The starting design is a 125-residue nanobody set against an AA1-like domain-containing protein from Hyphomicrobiales. Residues are numbered sequentially along each chain, not by an antibody scheme.

Target: MKLIASLLASTPLAAMPSLSVHAECRFSPFSFFPDRNDSVRVEVATDTNSFCDNSFREGPGYKFTKISVVSAPPHGIIATLGPMHYAYHALPNFKGTDQYTLKACAVVQGRHGCSTLTYVVTVQ

Starting nanobody: QVQLQESGGGLVQAGGSLRLSCAASGRTSGLLAMGWFRQAPGKEREFVATITWLFPGTYYTDSVKGRFTISRDNAKNTVYLQMNSLKPDDTAVYYCAADDYNAFDLYDDEDYSYWGQGTQVTVSS

This is the structural model for those sequences.
């Protein structure tokens, strides 16, 4: 009976509009293994109005220790915000391809290592 | 290049407030971030807060979140640090810092290219 009242009070279409304006930065799915010192490529789609922030996830026995910028983006800004958070923004009025590379270091089950993550950014 | 001029430091009782200012002059159109670091006697210089130029973003060290607010006056090329609910542990020399490189760690003082001379903040118990 409460579900009927909820359906009458809300519509699915009213919950959807204009949220796409706020979700203009997307990362391809990726995983990486710092304890293997692996290298991965990440694809990012964004525009000049979007702030592309991301955080790595930790777990039991899995702690990030540092992010370093290995290669700066020629057409954007990359900033790190501690050991597991970072943000990218394209320079004003840029459209095209940009790229930056991060080194993410972690302790995984007592083993130290760093992954190299290359972000290829399409700015529309 | 870029010169930074701080003001607003002083002596205040615990629980009080201060507002720091940092005015940037020179070639400011290339600046990407401005922020505050602090150094207490016998301690390493530590990150406090930063604001960026290209996108709305303010960033704080955990110990000041909810008490300190960084803001910017675009017309004056000036950033402010409003410090509320001050504690004796906030006693330090506060430095304004700025950067024009497009790759940096917001929390790492070695990544900021321009520095002010510092202003003393003393919080008495």
């Amino acid at each position: 009976m409460k579900l009927i009242a909820s359906l009458l009070a809300s519509t699915p279409l009213a919950a959807m509009p204009s949220l796409s304006v706020h979700a203009e930065c997307r990362f391809s799915p990726f995983s990486f293994f710092p304890d293997r010192n692996d290298s991965v490529r990440v694809e990012v789609a964004t525009d000049t109005n979007s702030f592309c922030d991301n955080s790595f996830r930790e777990g039991p026995g899995y702690k990030f220790t540092k992010i370093s910028v290995v290669s700066a983006p020629p057409h954007g800004i990359i900033a790190t915000l501690g050991p597991m958070h970072y943000a990218y923004h394209a320079l004003p009025n840029f459209k095209g391809t940009d790229q930056y590379t991060l080194k993410a270091c972690a302790v995984v089950q007592g083993r130290h290592g760093c992954s190299t993550l290359t972000y290829v950014v399409t700015v529309q | 290049q870029v010169q930074l001029q701080e003001s607003g430091g002083g002596l205040v009782q615990a629980g009080g407030s201060l507002r720091l200012s940092c005015a940037a002059s020179g070639r400011t159109s290339g600046l990407l971030a401005m922020g505050w670091f602090r150094q207490a006697p016998g301690k390493e210089r530590e990150f406090v807060a930063t604001i960026t130029w290209l996108f709305p973003g303010t960033y704080y060290t955990d110990s000041v979140k909810g008490r300190f607010t960084i803001s910017r006056d675009n017309a004056k090329n000036t950033v402010y640090l409003q410090m509320n609910s001050l504690k004796p542990d906030d006693t330090a020399v506060y430095y304004c810092a700025a950067d024009d490189y497009n790759a940096f760690d917001l929390y790492d003082d070695e990544d900021y290219s321009y520095w002010g001379q510092g202003t003393q903040v003393t919080v008495s118990s």

The nanobody's CDR3 runs alongside a target strand, with the backbones of Asn102, Phe104 and Leu106 hydrogen-bonding to those of target Ile78 and Thr80. Binder Ala103 rests against target Val69 and Ala72, and binder Tyr107 against target Leu81 and Gly82. From CDR2, Leu54, Phe55 and Tyr59 together cover target Phe51, Ile77, Leu81, His89 and Pro92, while CDR1's Leu32 also meets target Ile77.

All structures here, and all verdicts on whether binding rises, falls or holds, are computed rather than measured. Each step makes substitutions in the baseline, the best nanobody so far.

## Step 1: Position 56

If we change Pro56 to Asp, do we lose affinity? Yes, predicted affinity falls, so the baseline stays. Neither residue makes lasting contact with the target, and the contacts offer no explanation. Proline restricts the backbone and may help shape CDR2 in this setting.

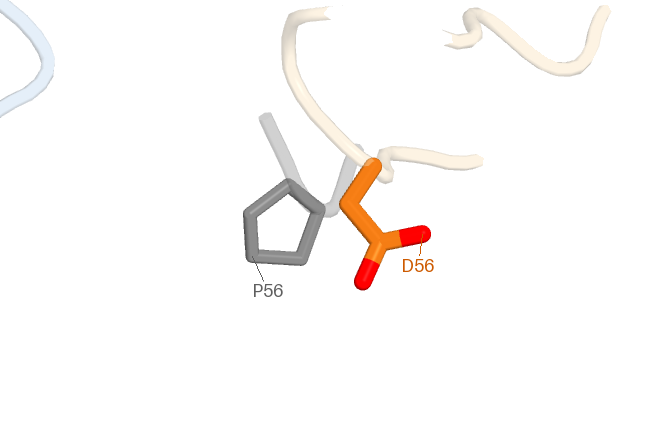
Pro56 to Asp, with the old side chain gray and the new one orange; target residues, blue in these close-ups, are too distant to appear here. Each close-up shows one of several predicted models, with close polar atoms joined by dashes; the text counts only contacts that most of the models share.

## Step 2: Position 106

Assess whether the Leu106 to Val variant is likely to gain or lose affinity. It is likely to gain, and becomes the baseline. Valine keeps the backbone hydrogen bond to target Thr80 and the contact with Leu81, but no longer reaches Ala79. Binder Phe55 meanwhile picks up target Ile77 and Tyr88. A compact, β-branched residue suits an extended backbone and may let the neighboring loop settle closer.

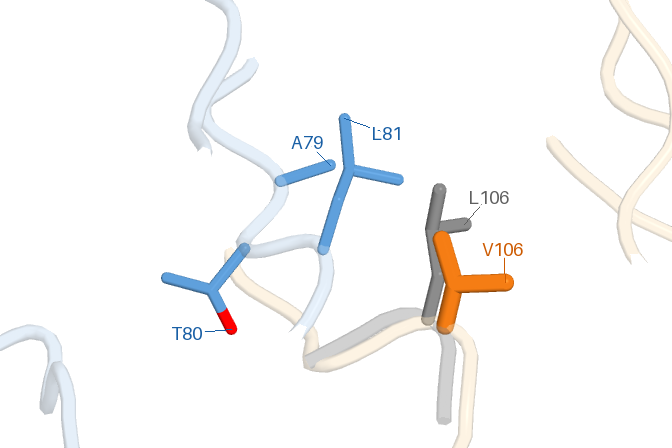
Leu106 to Val beside target Ala79, Thr80 and Leu81.

## Step 3: Position 55

How does Phe55 to Tyr change affinity? It probably lowers it, and is not kept. Phenylalanine lies across target Ile77, Ala79, Ala87, Tyr88 and His89, whereas tyrosine meets only Phe51. Binder Phe104 also loses target Ala79. The added hydroxyl is costly to bury and may be a poor match for this largely nonpolar patch.

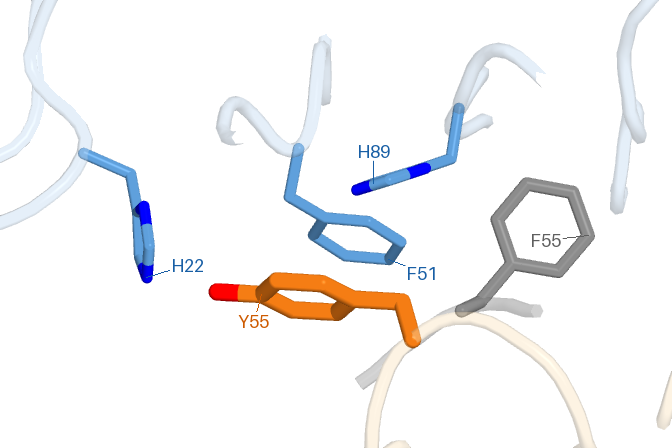
Phe55 to Tyr near target His22, Phe51 and His89, with the old binder laid onto the new pose.

## Step 4: Positions 55, 102, 103 and 105

Does combining Phe55 to Met, Asn102 to Phe, Ala103 to Trp and Asp105 to Tyr leave the target more firmly bound? No, far less firmly in the prediction, and the baseline stands. The variant cannot be placed reliably, so its contacts are unknown. In the baseline, Asn102's side chain hydrogen-bonds to the backbone of target Pro73 and Gly76, and Asp105 to target Thr80. Phenylalanine cannot replace that amide, and so many large rings may crowd the strand pairing, but no single substitution can be blamed.

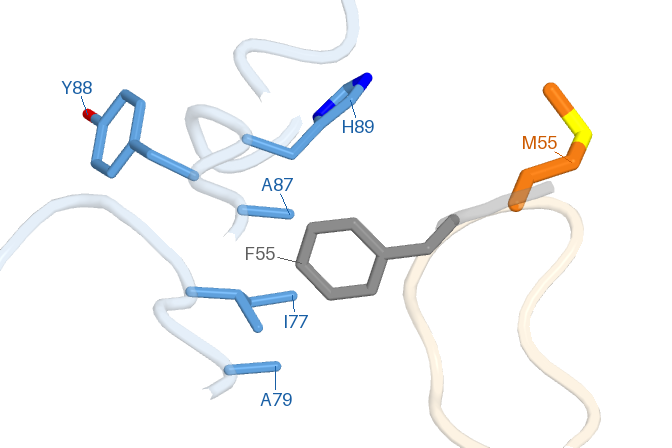
The Phe55 to Met site with target Ile77, Ala79, Ala87, Tyr88 and His89.

## Step 5: Position 101

If we change Tyr101 to Asp, do we lose affinity? No, it is predicted to hold about level, and the baseline is unchanged. Tyrosine only grazes target Ala72, and aspartate has no lasting contact. The ring apparently contributes little.

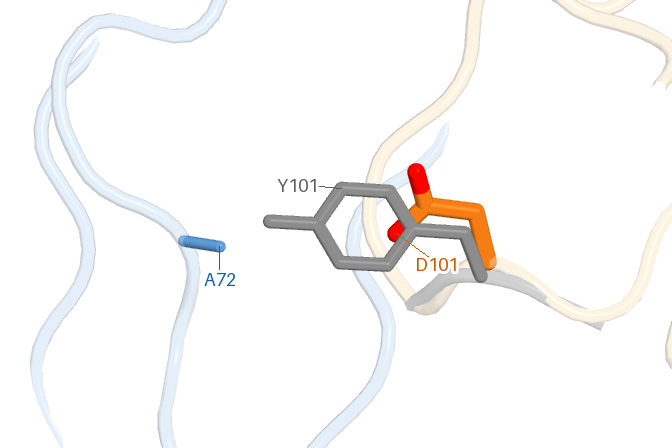
Tyr101 to Asp near target Ala72.

## Step 6: Positions 54, 55, 59 and 103

Is a variant with Leu54 to Met, Phe55 to Tyr, Tyr59 to Phe and Ala103 to Thr likely to gain or lose affinity? It is likely to lose a great deal, and is dropped. No dependable binding arrangement emerges. All the original residues touch nonpolar target surface: Leu54 and Phe55 at Ile77, Tyr59 at Leu81, and Ala103 at Val69 and Ala72. Tyr55 has already proved unfavorable alone, and the other changes may compound it.

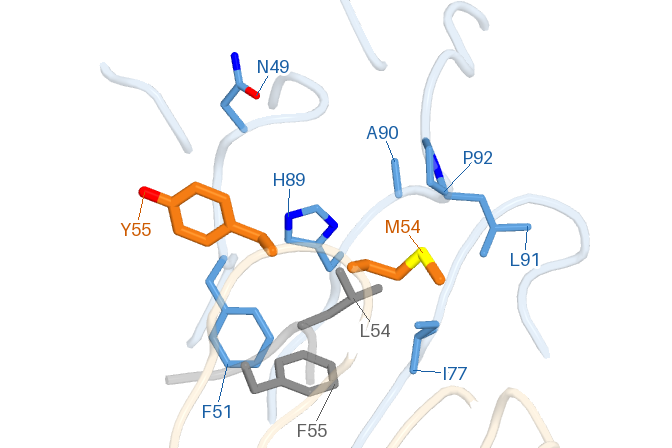
The Leu54 to Met and Phe55 to Tyr sites near target Phe51, Ile77, His89 and Pro92.

## Step 7: Positions 57, 101, 105 and 113

How do Gly57 to Arg, Tyr101 to Asn, Asp105 to Asn and Ser113 to Asp together change affinity? They probably raise it, and all enter the baseline. Where glycine had no lasting contact, Arg57 lies against target Phe51 and forms a salt bridge with target Asp53. Asn105 gives up the hydrogen bond to target Thr80 and only brushes it and Gly82, while Asn101 and Asp113 stay clear of the target.

CDR2's contacts also shift: Phe55 gains target Pro92 and loses Ala79 and Ala87, and Leu54 leaves target Ile77. Arginine is a plausible contributor, with a long stem for the aromatic ring and a positive tip for the acid, but its effect is not isolated.

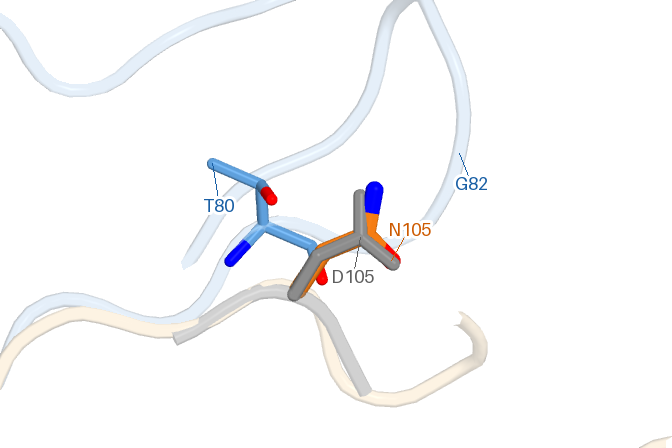
Asp105 to Asn beside target Thr80 and Gly82.

## Step 8: Positions 104, 105 and 107

With Phe104 to Gln, Asn105 to Ser and Tyr107 to Asp, is the target held more firmly? No, it is expected to be held less firmly, so the baseline remains. Gln104 preserves the backbone bonds to target Ile78 and Thr80 but loses Ala79. Ser105 hydrogen-bonds to target Thr80, and Asp107 stays against target Leu81 while bonding to the backbone of Gly82. Binder Phe47 and Leu54 gain target Leu81 and Ile77, respectively. The new contacts seemingly fail to repay the loss of aromatic rings over a nonpolar surface.

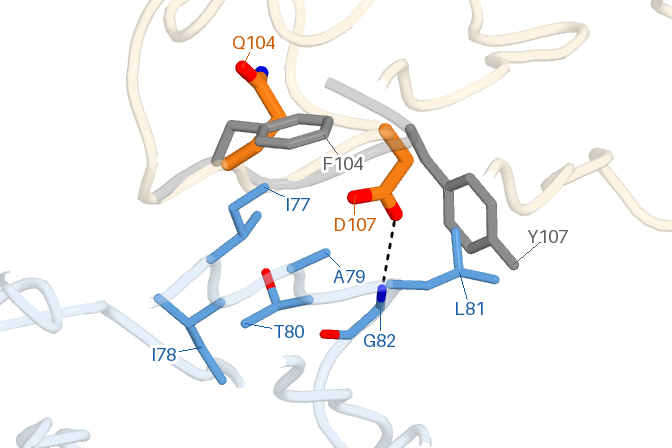
Phe104 to Gln and Tyr107 to Asp along target Ile77 through Gly82.

## Step 9: Position 52

If we change Thr52 to Leu, do we lose affinity? No, we are predicted to gain it, and Leu52 joins the baseline. Threonine has no lasting contact, whereas leucine reaches target Phe51. The longer, nonpolar side chain probably helps shield that ring from water, alongside binder Phe55 and Arg57.

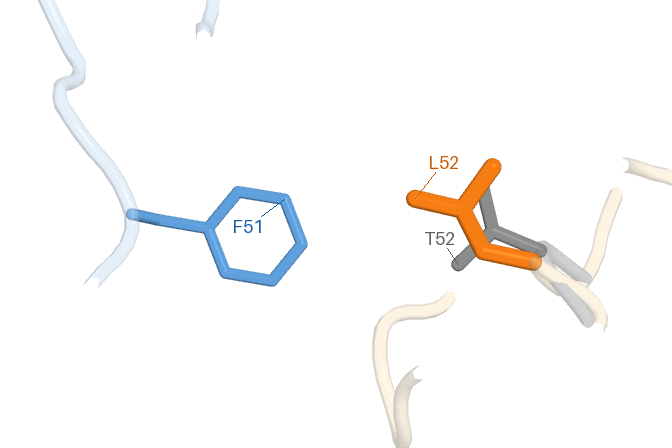
Thr52 to Leu next to target Phe51.

## Step 10: Positions 59, 102, 104 and 107

Assess the likely effect on affinity of Tyr59 to Ser, Asn102 to Ile, Phe104 to Val and Tyr107 to Phe. A large loss is likely, and none is kept. Ile102 meets target Ala72 but gives up Ile77 and the side-chain hydrogen bonds to Pro73 and Gly76. Ser59 hardly reaches target Leu81, and Phe107 leaves it, retaining only Gly82. Val104 keeps its predecessor's contacts. Binder Leu52 moves from target Phe51 to Ala79, and Leu54 and Phe55 lose target Pro92. The backbone pairing survives, which suggests it needs support from the surrounding side chains.

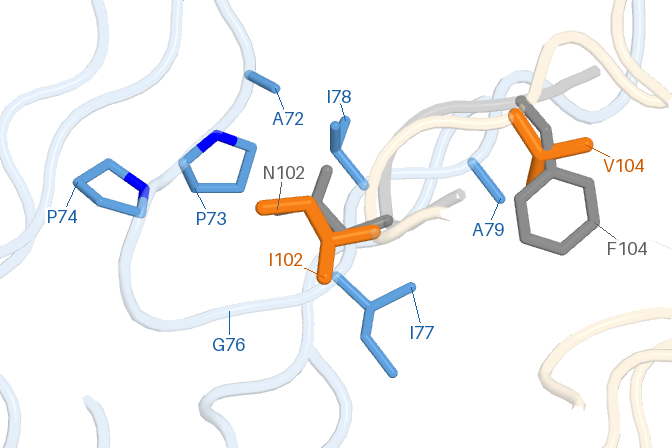
Asn102 to Ile and Phe104 to Val near target Ala72, Pro73 and Gly76 through Ala79.

## Step 11: Positions 101, 106 and 107

How do Asn101 to Ser, Val106 to Glu and Tyr107 to Asn change affinity? They probably lower it sharply, leaving the baseline in place. Position 101 still makes no lasting contact. Glu106 keeps the backbone bond to target Thr80 but trades Leu81 for Ala79, and Asn107 touches target Leu81 without Gly82. Binder Asn105 gains a hydrogen bond to target Thr80. An unpaired charge and a small polar residue plausibly make poor cover for this hydrophobic stretch.

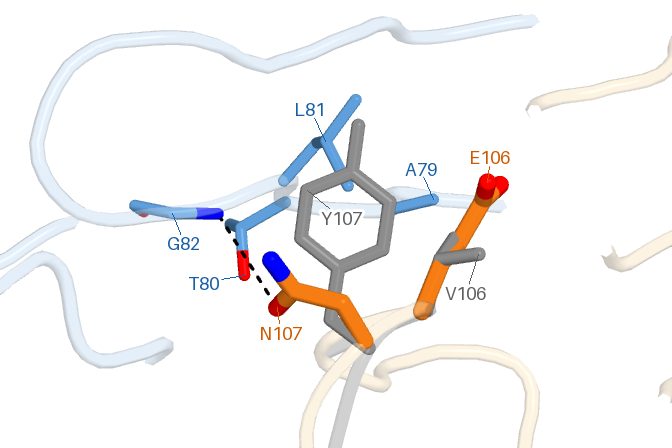
Val106 to Glu and Tyr107 to Asn beside target Ala79 through Gly82.

## Step 12: Positions 57, 101 and 107

Do Arg57 to Gly, Asn101 to Ala and Tyr107 to Leu tighten the hold on the target? No, the modelled hold is much weaker, and the set is discarded. Gly57 loses the salt bridge to target Asp53 and scarcely meets Phe51. Leu107 keeps target Leu81 but loses Gly82, where a flat ring can lie close to the backbone. Ala101 remains out of contact. Either loss could matter, and this step cannot separate them.

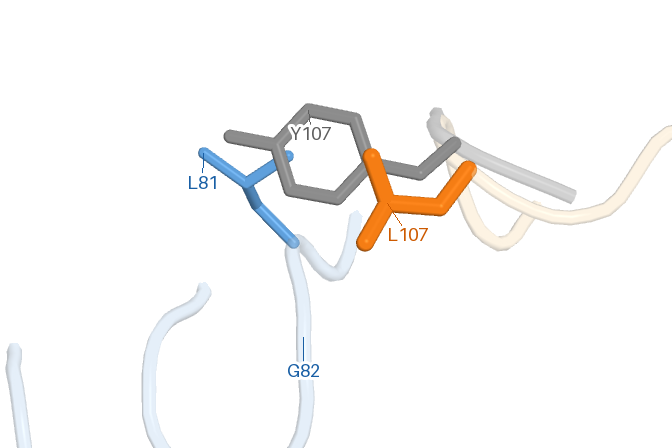
Tyr107 to Leu near target Leu81 and Gly82.

## Step 13: Positions 55, 104 and 106

If we combine Phe55 to Tyr, Phe104 to Gln and Val106 to Ile, do we lose affinity? Yes, computed affinity falls, and the baseline stays. This time Tyr55 retains target Phe51, Ile77 and His89, exchanging Pro92 for a hydrogen bond to the backbone of Ala90. Gln104 again loses target Ala79, which Ile106 now touches, and binder Ala103 loses target Ala72. Even with a partner for the hydroxyl, the combination appears not to make up for its lost nonpolar contacts.

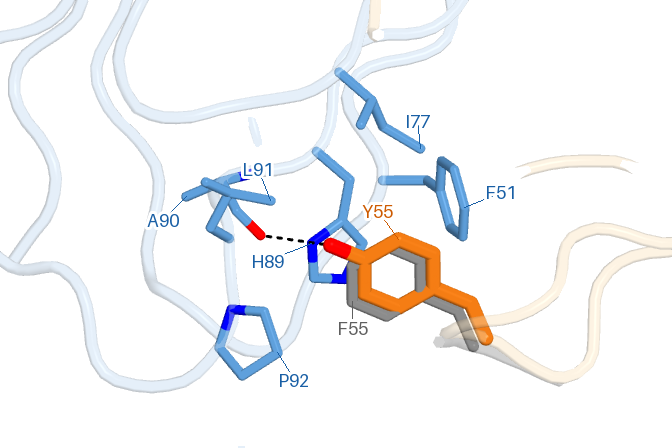
Phe55 to Tyr among target Phe51, Ile77, His89, Ala90 and Pro92.

## Step 14: Positions 30, 56 and 99

Is the variant with Gly30 to Ser, Pro56 to Asp and Asp99 to Thr likely to gain or lose affinity? It is likely to gain, and becomes the baseline. None of these positions makes lasting contact before or after, and binder Phe104 even loses target Ala79, so the contacts do not explain the result. An effect on loop shape is possible. Asp56 was unfavorable alone in step 1; here its cost may be outweighed, or altered by new neighbors such as Arg57.

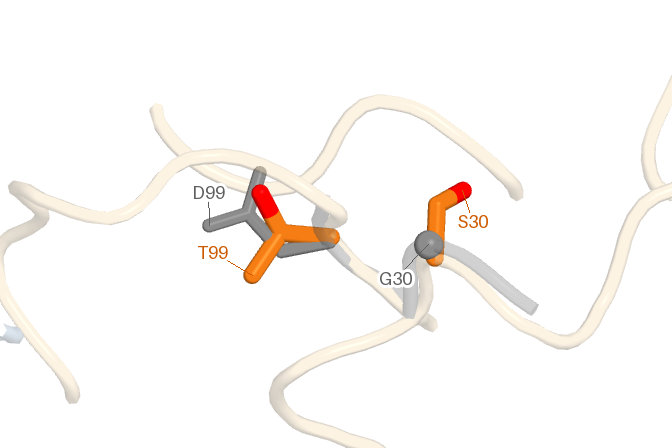
Gly30 to Ser and Asp99 to Thr, with no target residue close enough to draw.

## Step 15: Position 59

How does Tyr59 to Lys change affinity? It probably lowers it, so tyrosine stays. Both residues touch target Leu81. Elsewhere, binder Phe55 loses target Pro92 and binder Phe104 regains target Ala79. A flexible, charged chain may cover the leucine less well than a ring does.

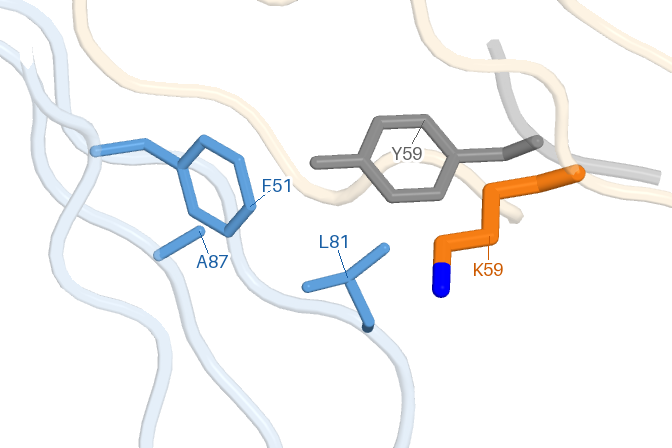
Tyr59 to Lys near target Phe51, Leu81 and Ala87.

## Step 16: Positions 32, 57 and 59

Is the target bound more firmly after Leu32 to Ala, Arg57 to Asn and Tyr59 to His? No, about as firmly in the prediction, and the baseline is retained. Ala32 only skims target Ile77, Asn57 loses the salt bridge and most of its contact with target Phe51, and His59 keeps a ring against target Leu81. Binder Leu52, Phe55 and Ala103 lose target Phe51, Pro92 and Ala72, respectively. Binder Leu54, however, gains target Ile77, His89 and Leu91, which may compensate. The salt bridge therefore seems dispensable in this setting.

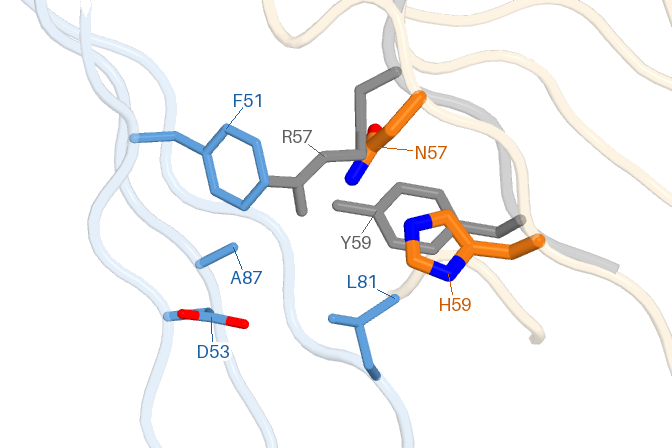
Arg57 to Asn and Tyr59 to His near target Phe51, Asp53, Leu81 and Ala87.

## Step 17: Position 103

If we change Ala103 to Lys, do we lose affinity? Yes, it is predicted to fall, so alanine stays. Lysine touches the same target Val69 and Ala72, and binder Phe104 regains target Ala79. The likely cost is bringing bulk and an unpaired charge to a small nonpolar site.

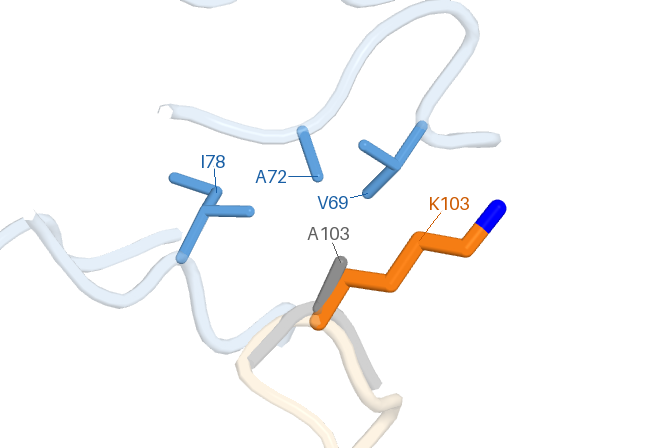
Ala103 to Lys beside target Val69, Ala72 and Ile78.

## Step 18: Position 106

Assess whether Val106 to Arg is likely to gain or lose affinity. It is likely to lose heavily, and valine stays. Arginine keeps valine's contacts, adding target Ala79 and another hydrogen bond to the backbone of Thr80. Binder Phe104 regains target Ala79, but binder Tyr59 loses target Leu81. The long, charged side chain may crowd the junction of CDR2 and CDR3, with no acidic partner to offset its burial.

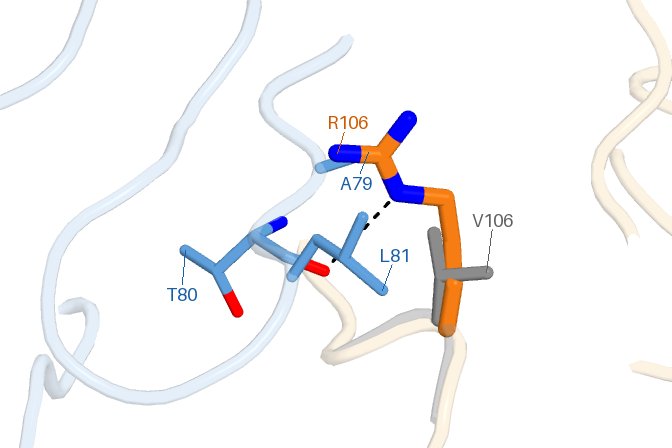
Val106 to Arg beside target Ala79, Thr80 and Leu81.

## What the predictions favor

The best design comes from step 14 and is predicted to bind far better than the start, with a confidently modelled interface. It carries Gly30 to Ser, Thr52 to Leu, Pro56 to Asp, Gly57 to Arg, Asp99 to Thr, Tyr101 to Asn, Asp105 to Asn, Leu106 to Val and Ser113 to Asp.

Final nanobody: QVQLQESGGGLVQAGGSLRLSCAASGRTSSLLAMGWFRQAPGKEREFVATILWLFDRTYYTDSVKGRFTISRDNAKNTVYLQMNSLKPDDTAVYYCAATDNNAFNVYDDEDYDYWGQGTQVTVSS

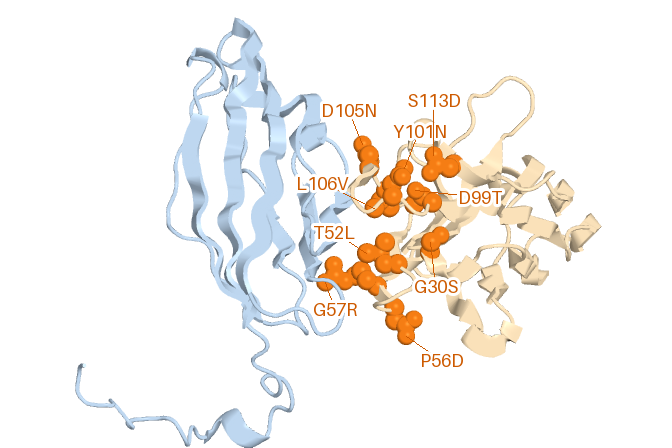
The final complex, with the target pale blue, the binder pale orange and side chains that differ from the start shown as orange spheres.

The predictions favor a CDR3 that pairs its backbone with target Ile78 and Thr80 through positions 102, 104 and 106. Along it, they favor a small nonpolar residue at 103 and compact valine at 106. Asn102, whose amide bonds to the target backbone, and the rings of Phe104 and Tyr107 also look worth keeping, though they were replaced only in combinations.

In CDR2, they favor leucine at 52 against target Phe51, phenylalanine at 55 across target Phe51, Ile77, His89 and Pro92, and a ring at 59 over target Leu81. Arg57 complements target Asp53 but appears replaceable, and position 101 tolerates change.

They disfavor tyrosine at 55, lysine at 59 or 103, and long charged residues at 106. On this largely nonpolar surface, an extra hydrogen bond does not by itself improve predicted binding, and well-fitting hydrophobic side chains around the paired strand are the safer choice.